# Designing a nanobody against a bacterial DNA methyltransferase

The target is a bacterial 6-O-methylguanine DNA methyltransferase, DNA binding domain protein.

Target sequence: MRMPENFDAEVYAVVAEIPAGRVVSYKQIARLVGMPDHARRVGRALAEAPAGLPCHRVVNSAGRTVPGWTRQRELLEAEGVRFKTNGCADLARCGWMEIR

Starting nanobody, numbered sequentially along the chain: EVQLVESGGGVVQPGGSLRLSCAASGFTFSDSPMYWYRQAAGIERELIASINKGGSRFYVKSVKGRFTISRDNSENTMYLQMNSLRAEDTGLYYCAKRDRSSRGYPPGGPGAEYYWGQGTLVTVSS

Predicted structure:
Amino acid sequence: MRMPENFDAEVYAVVAEIPAGRVVSYKQIARLVGMPDHARRVGRALAEAPAGLPCHRVVNSAGRTVPGWTRQRELLEAEGVRFKTNGCADLARCGWMEIR
Amino acid sequence: EVQLVESGGGVVQPGGSLRLSCAASGFTFSDSPMYWYRQAAGIERELIASINKGGSRFYVKSVKGRFTISRDNSENTMYLQMNSLRAEDTGLYYCAKRDRSSRGYPPGGPGAEYYWGQGTLVTVSS
């Protein structure tokens, strides 16, 4: 299976649409862009995403925020995202489930 | 020293076209994602488009289908072709590059910093 020519741009387009108060996992984004086994590649695309996209709304499949980005949780909580006692965002409550 | 110099701005009627250029120096251009931002009076600077080193192009909704970002790595230059211009496209247009020392995952992580050009003014009026 070949990587789409505009993979990074498709990732950014998905991220741009994540509503405030919702979170999406890298794996969900990889699935949405047609490359379900490429969650790590989604992470690499987001590392170079332009400022102004709501990249703080992306977490891993367990709901874990990026290590070392302490403001990510603060930003999510300000938007109404709930966190579990283990420190992960509550994907069951706050996941953005409009997957096509 | 990183330098970004925009050019190509001007006054144009609605429906018109302009092509902006960003001449870059002081870094390995071909390895760097590049960005266009714009700032209208009284508004925060907003992302318009990006292009990564592999040529993947992203556009915000308000310009998609009308604007085209491109790069020429042999000339260390990025372009923005703007077609079907509207009054709301009026503003100061900046090219930008992320400071290498602030590159992190995800974008906007701790310490993210940008280099900016001086801007080139685009005015869309009848």

Every structure and binding outcome here comes from computation rather than experiment.

## CDR1, CDR2 and CDR3

Would P33A with R57K hurt binding, given that binder P33 rests against target E48 and binder R57 grazes target N6 and A9?

Yes, it is predicted to hurt. The mutant has no reliable modelled placement, and neither replacement can be blamed alone. The starting design remains the reference, the best design so far, on which each mutant is built.

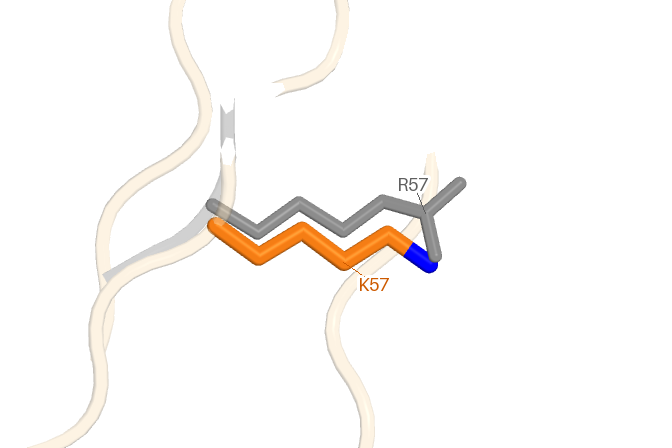
R57K, with the old side chain gray and the new orange; target residues, blue in close-ups, are too distant to appear here. Dashes in these pictures mark polar contacts in a single prediction; the text counts only contacts that most of the models share.

Binder S56 and Y114 hydrogen-bond to the target backbone at A9 and A51, respectively, and Y114 also leans on A51. Can I make S56R and Y114F without losing binding?

No, predicted binding drops sharply, and the pose is uncertain. Phenylalanine lacks tyrosine's hydroxyl, and arginine may be too long to replace serine, so either could contribute.

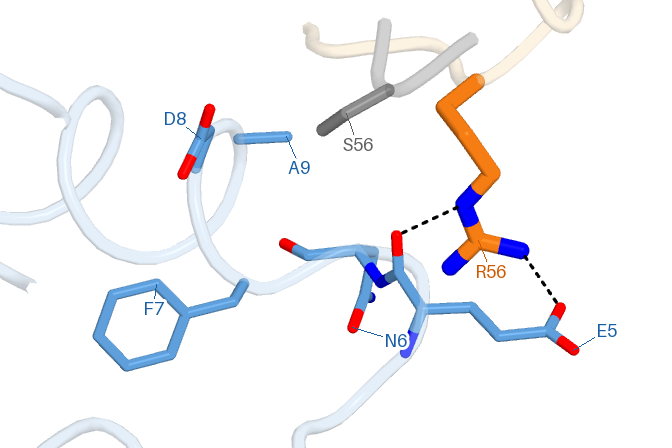
S56R beside target residues E5 through A9.

Binder F58 nestles among target A9, Y12, A13 and L53. Does the F58M mutant hold on more tightly?

Seemingly not; its modelled grip loosens greatly, with no trustworthy pose. This lone replacement suggests that the largely hydrophobic patch suits a flat, rigid ring better than flexible methionine.

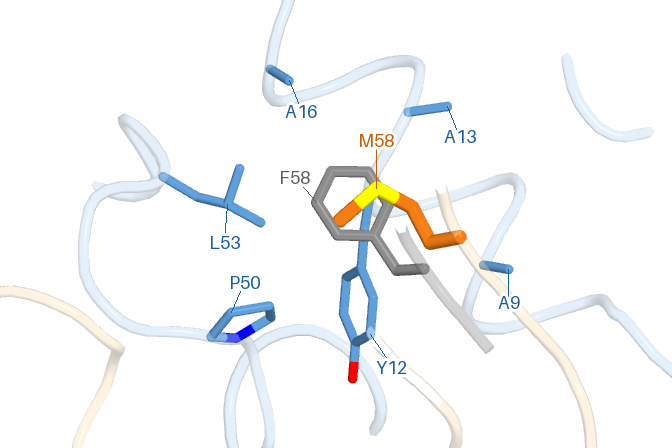
F58M among target A9, Y12, A13, A16, P50 and L53.

Binder R57 skims target N6 and A9, while binder Y105 hydrogen-bonds to target Y26 and lies against Y26, G43, L46, A47 and V66. Can R57L with Y105N be regarded as beneficial?

No, the pair is predicted to be highly detrimental. New contacts cannot be assigned, but asparagine probably covers less surface than tyrosine, and the leucine may add to the loss.

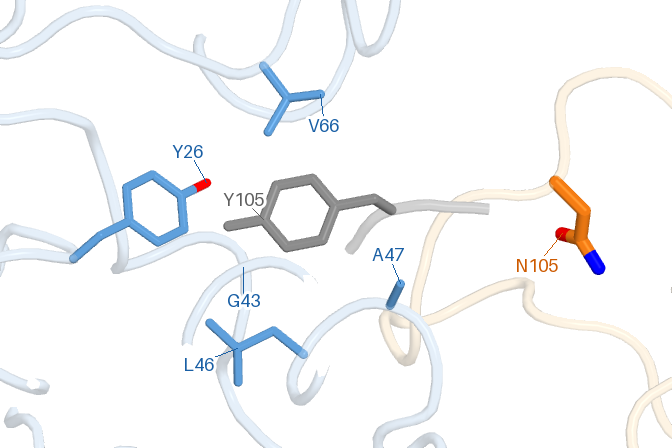
Y105N laid onto the reference pose, with target Y26, G43, L46, A47 and V66.

Would G108F, at a binder glycine that just brushes target W69, hurt how the nanobody sticks?

Yes, it is predicted to hurt badly, leaving no clear binding arrangement. The ring may not fit, or CDR3 may need a backbone shape that glycine adopts more easily.

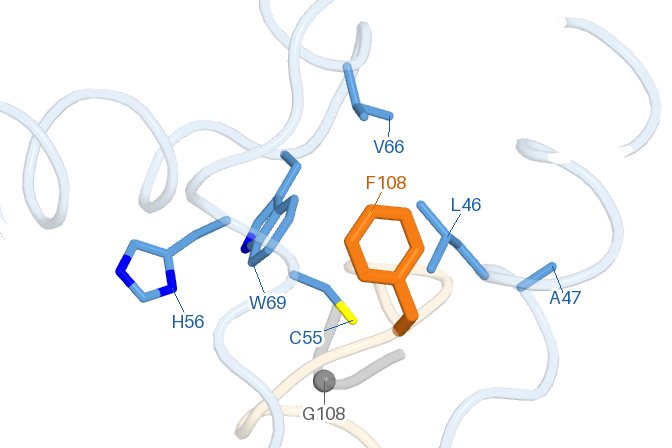
G108F laid onto the reference pose, near target L46, A47, C55, H56, V66 and W69.

Binder S50 lightly contacts target Y12 and P50, and binder S56 bonds to the backbone of target A9. Can I safely introduce S50W and S56I?

No, binding is expected to fall steeply. The pose is unresolved, but tryptophan may crowd the interface, and isoleucine has no hydroxyl for hydrogen bonding.

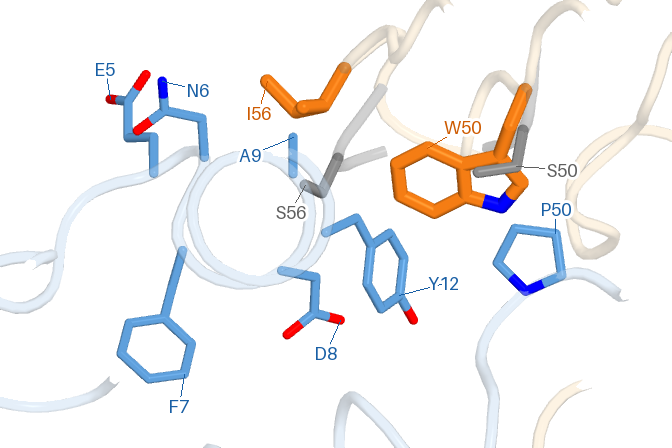
S56I and S50W with target E5 through A9, Y12 and P50.

Binder Y105 bonds to target Y26 and covers the neighboring surface, while binder P107 sits against target L46, A47, A49 and C55. Does the mutant with Y105Q and P107W hold tighter?

Seemingly not; its predicted grip loosens and its placement is doubtful. Losing tyrosine's ring or proline's constraint on the loop could each be responsible.

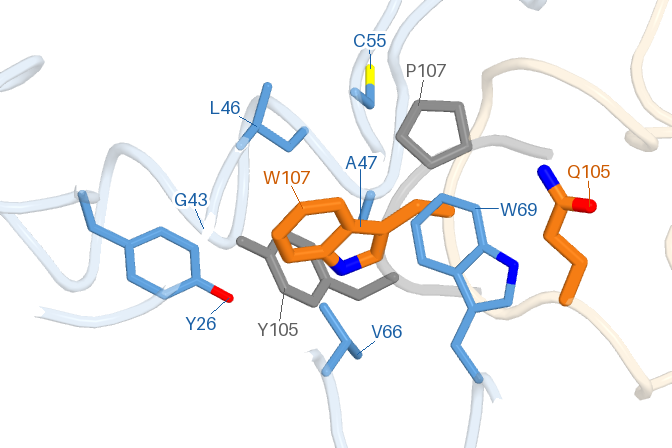
P107W and Y105Q with target Y26, G43, L46, A47, C55, V66 and W69.

## In and around the loop glycines

Binder G54, in CDR2, makes no lasting contact with the target. Can G54D be considered beneficial for engagement?

Yes, it is predicted to be beneficial, and this mutant becomes the reference. The new aspartate lies near target D8, where like charges should repel, so the contacts do not explain the gain.

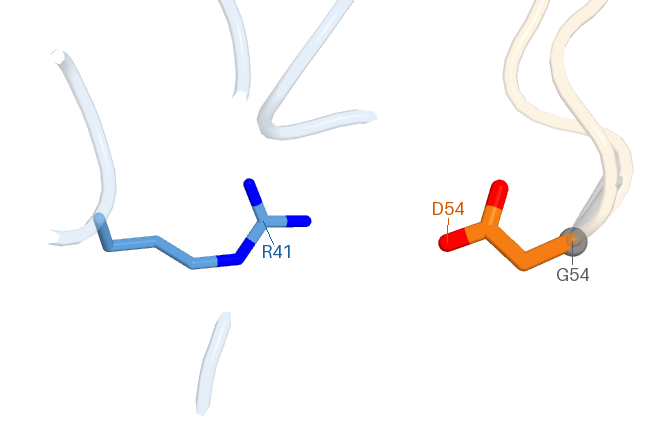
G54D shown with target R41.

Would F58T with G109R weaken binding, given that binder F58 covers target A9, Y12, A13 and L53, and binder G109 grazes target W69?

Yes, it is predicted to weaken it severely, and no dependable pose emerges. Threonine probably leaves the hydrophobic patch underfilled, consistent with F58M, although the arginine could also disturb CDR3.

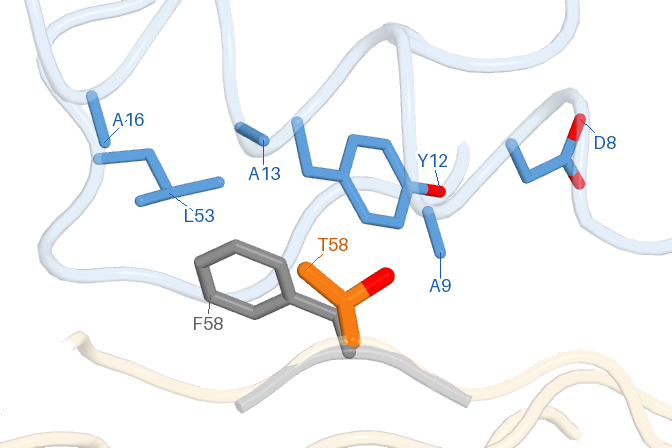
F58T laid onto the reference pose, with target D8, A9, Y12, A13, A16 and L53.

Binder S50 only just reaches target Y12 and P50, and binder G104 skims target A47. Can I make S50G and G104D without worrying about binding?

No, computed binding drops a long way, with no settled pose. Such faint contacts hardly explain the loss; altered backbone flexibility at either site is one possibility.

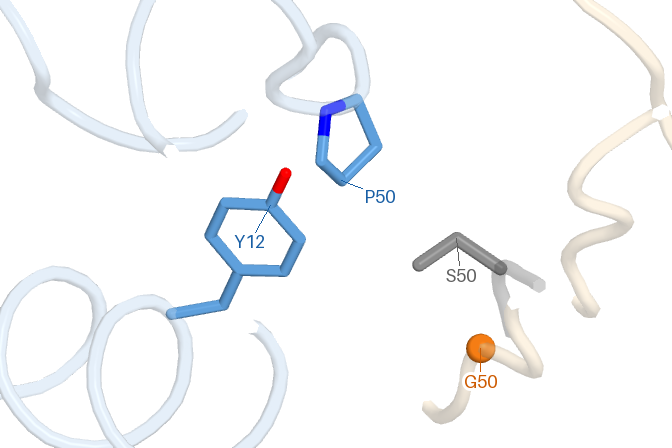
S50G beside target Y12 and P50.

## CDR3 and the interface rim

Neither D99 nor S102 of the binder touches the target consistently. Does the mutant with D99N and S102G grip more tightly?

Seemingly yes, by prediction, and both replacements join G54D in the reference. Neither new residue makes steady contact, and binder R103 loses its salt bridge to target E48. The contacts offer no explanation, though CDR3 may settle differently.

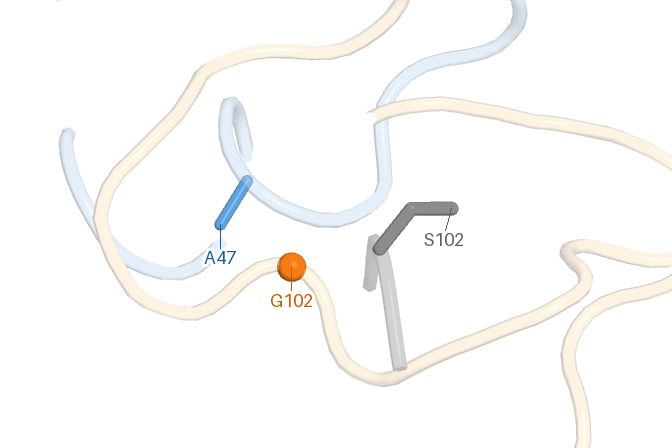
S102G near target A47, with the old binder laid onto the new pose.

Binder P33 rests on target E48, and in the current reference binder P110 rests on target W69. Can P33A with P110D count as beneficial?

Yes, predicted binding improves, and both are carried into the reference. Binder A33 now only grazes target E48, while binder D110 brushes target W69, R71 and L75. Aspartate may benefit from the positive charge of R71, but neither replacement is tested alone. P33A also appears in the earlier loss with R57K, so its own effect is unclear.

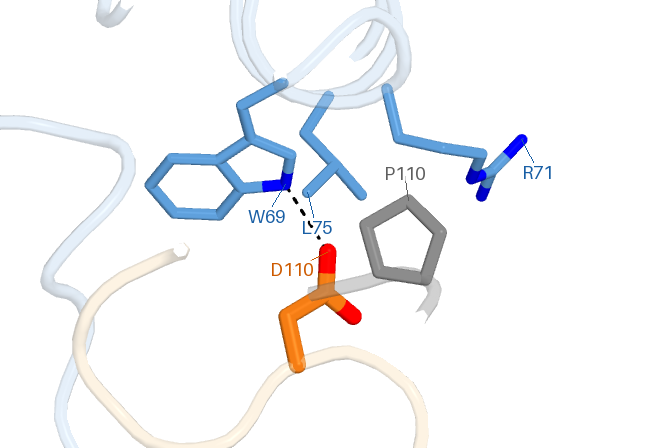
P110D near target W69, R71 and L75, with the old binder laid onto the new pose.

## The CDR2 face and the middle of CDR3

Would F58I with P107L hurt binding, where binder F58 meets target A9, Y12, A13 and L53, and binder P107 now leans on target L46?

Yes, it is predicted to hurt greatly, and the new contacts are uncertain. Both replacements are hydrophobic, which suggests that shape or rigidity matters at one or both sites.

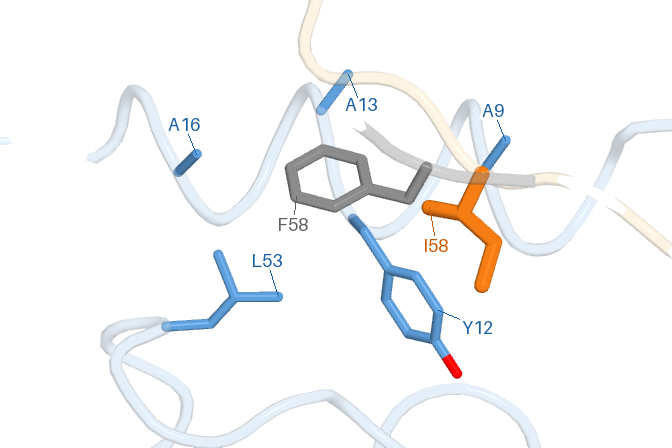
F58I among target A9, Y12, A13, A16 and L53.

Binder S56 still bonds to the backbone of target A9, and binder R57 brushes target N6 and A9. Can I introduce S56H and R57Y and keep binding?

No, binding is expected to drop sharply. Binder H56 hydrogen-bonds to the backbone of target E5 instead, and the backbone of binder Y57 bonds to target N6. Meanwhile, binder N52 loses its bond to target Y12, and binder D54 no longer sits near target D8. CDR2 appears to shift, and the new bonds seemingly fail to compensate.

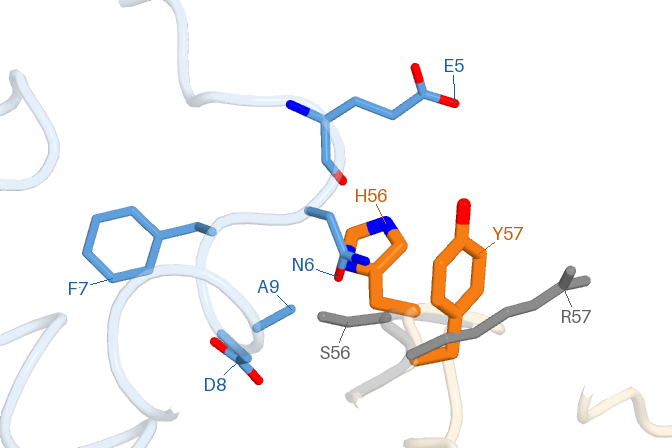
S56H and R57Y beside target E5 through A9.

Binder R103 has no stable target contact in the reference. Does the R103K mutant hold on more tightly?

Seemingly not; its modelled grip stays similar, and the reference keeps arginine. Lysine likewise finds no steady partner, so conserving the charge here probably changes little.

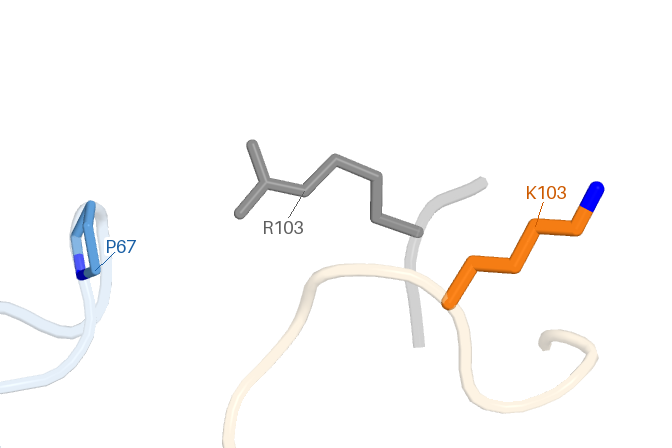
R103K shown with target P67.

Can S56R with F58W be regarded as beneficial, given binder S56's bond to target A9 and binder F58's seat on target A9, Y12, A13 and L53?

No, the pair is predicted to be strongly detrimental, with no convincing pose. Tryptophan may be too large despite being aromatic, but S56R also features in an earlier loss and could be responsible.

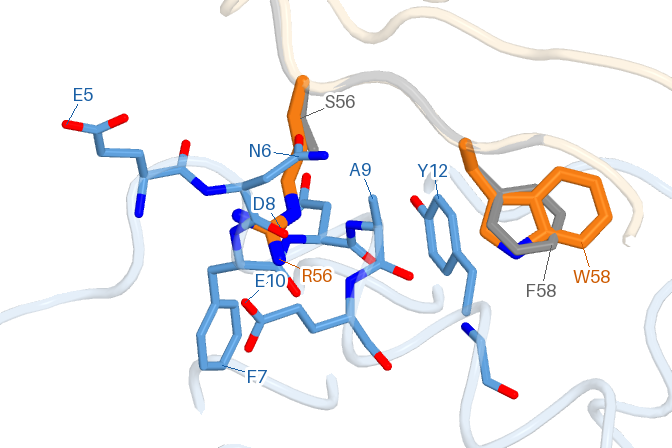
F58W and S56R laid onto the reference pose, with target E5 through E10, Y12 and A13.

## The whole interface

The best design carries P33A, G54D, D99N, S102G and P110D. Its predicted binding is far better than the starting design's, and its interface is modelled with moderate confidence.

Final sequence: EVQLVESGGGVVQPGGSLRLSCAASGFTFSDSAMYWYRQAAGIERELIASINKDGSRFYVKSVKGRFTISRDNSENTMYLQMNSLRAEDTGLYYCAKRNRSGRGYPPGGDGAEYYWGQGTLVTVSS

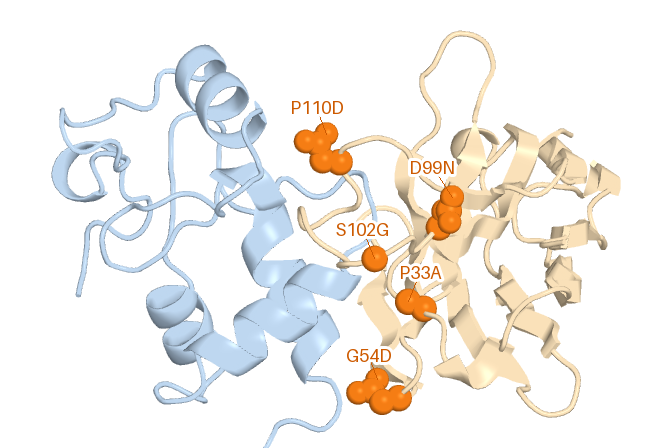
The final complex, with the target pale blue, the binder pale orange and side chains that differ from the start as orange spheres.

The predictions favor phenylalanine at binder position 58, against target A9, Y12, A13 and L53. Nearby they favor small polar side chains: binder S56 bonds to the backbone of target A9, binder N52 bonds to target D8 and Y12, and binder S50 fits against target P50.

Binder Y35, Y37, R98 and Y114 hydrogen-bond to the target backbone at E48, A49 and A51. Binder L47 lies against target P50 and L53, and binder K61 forms a salt bridge with target E17. Of these binder residues, only Y114 is varied, and never alone.

In CDR3, the models favor keeping P106 and P107, against target W69 and L46 respectively, and glycine at 108. Binder Y105 also seems worth keeping, although it is replaced only in pairs and is not among the final design's main contacts.

The predictions argue against replacing binder F58 or adding bulk at 108 and, less directly, at 50 and 56. They favor changes at the margins of the interface that leave its central side chains in place.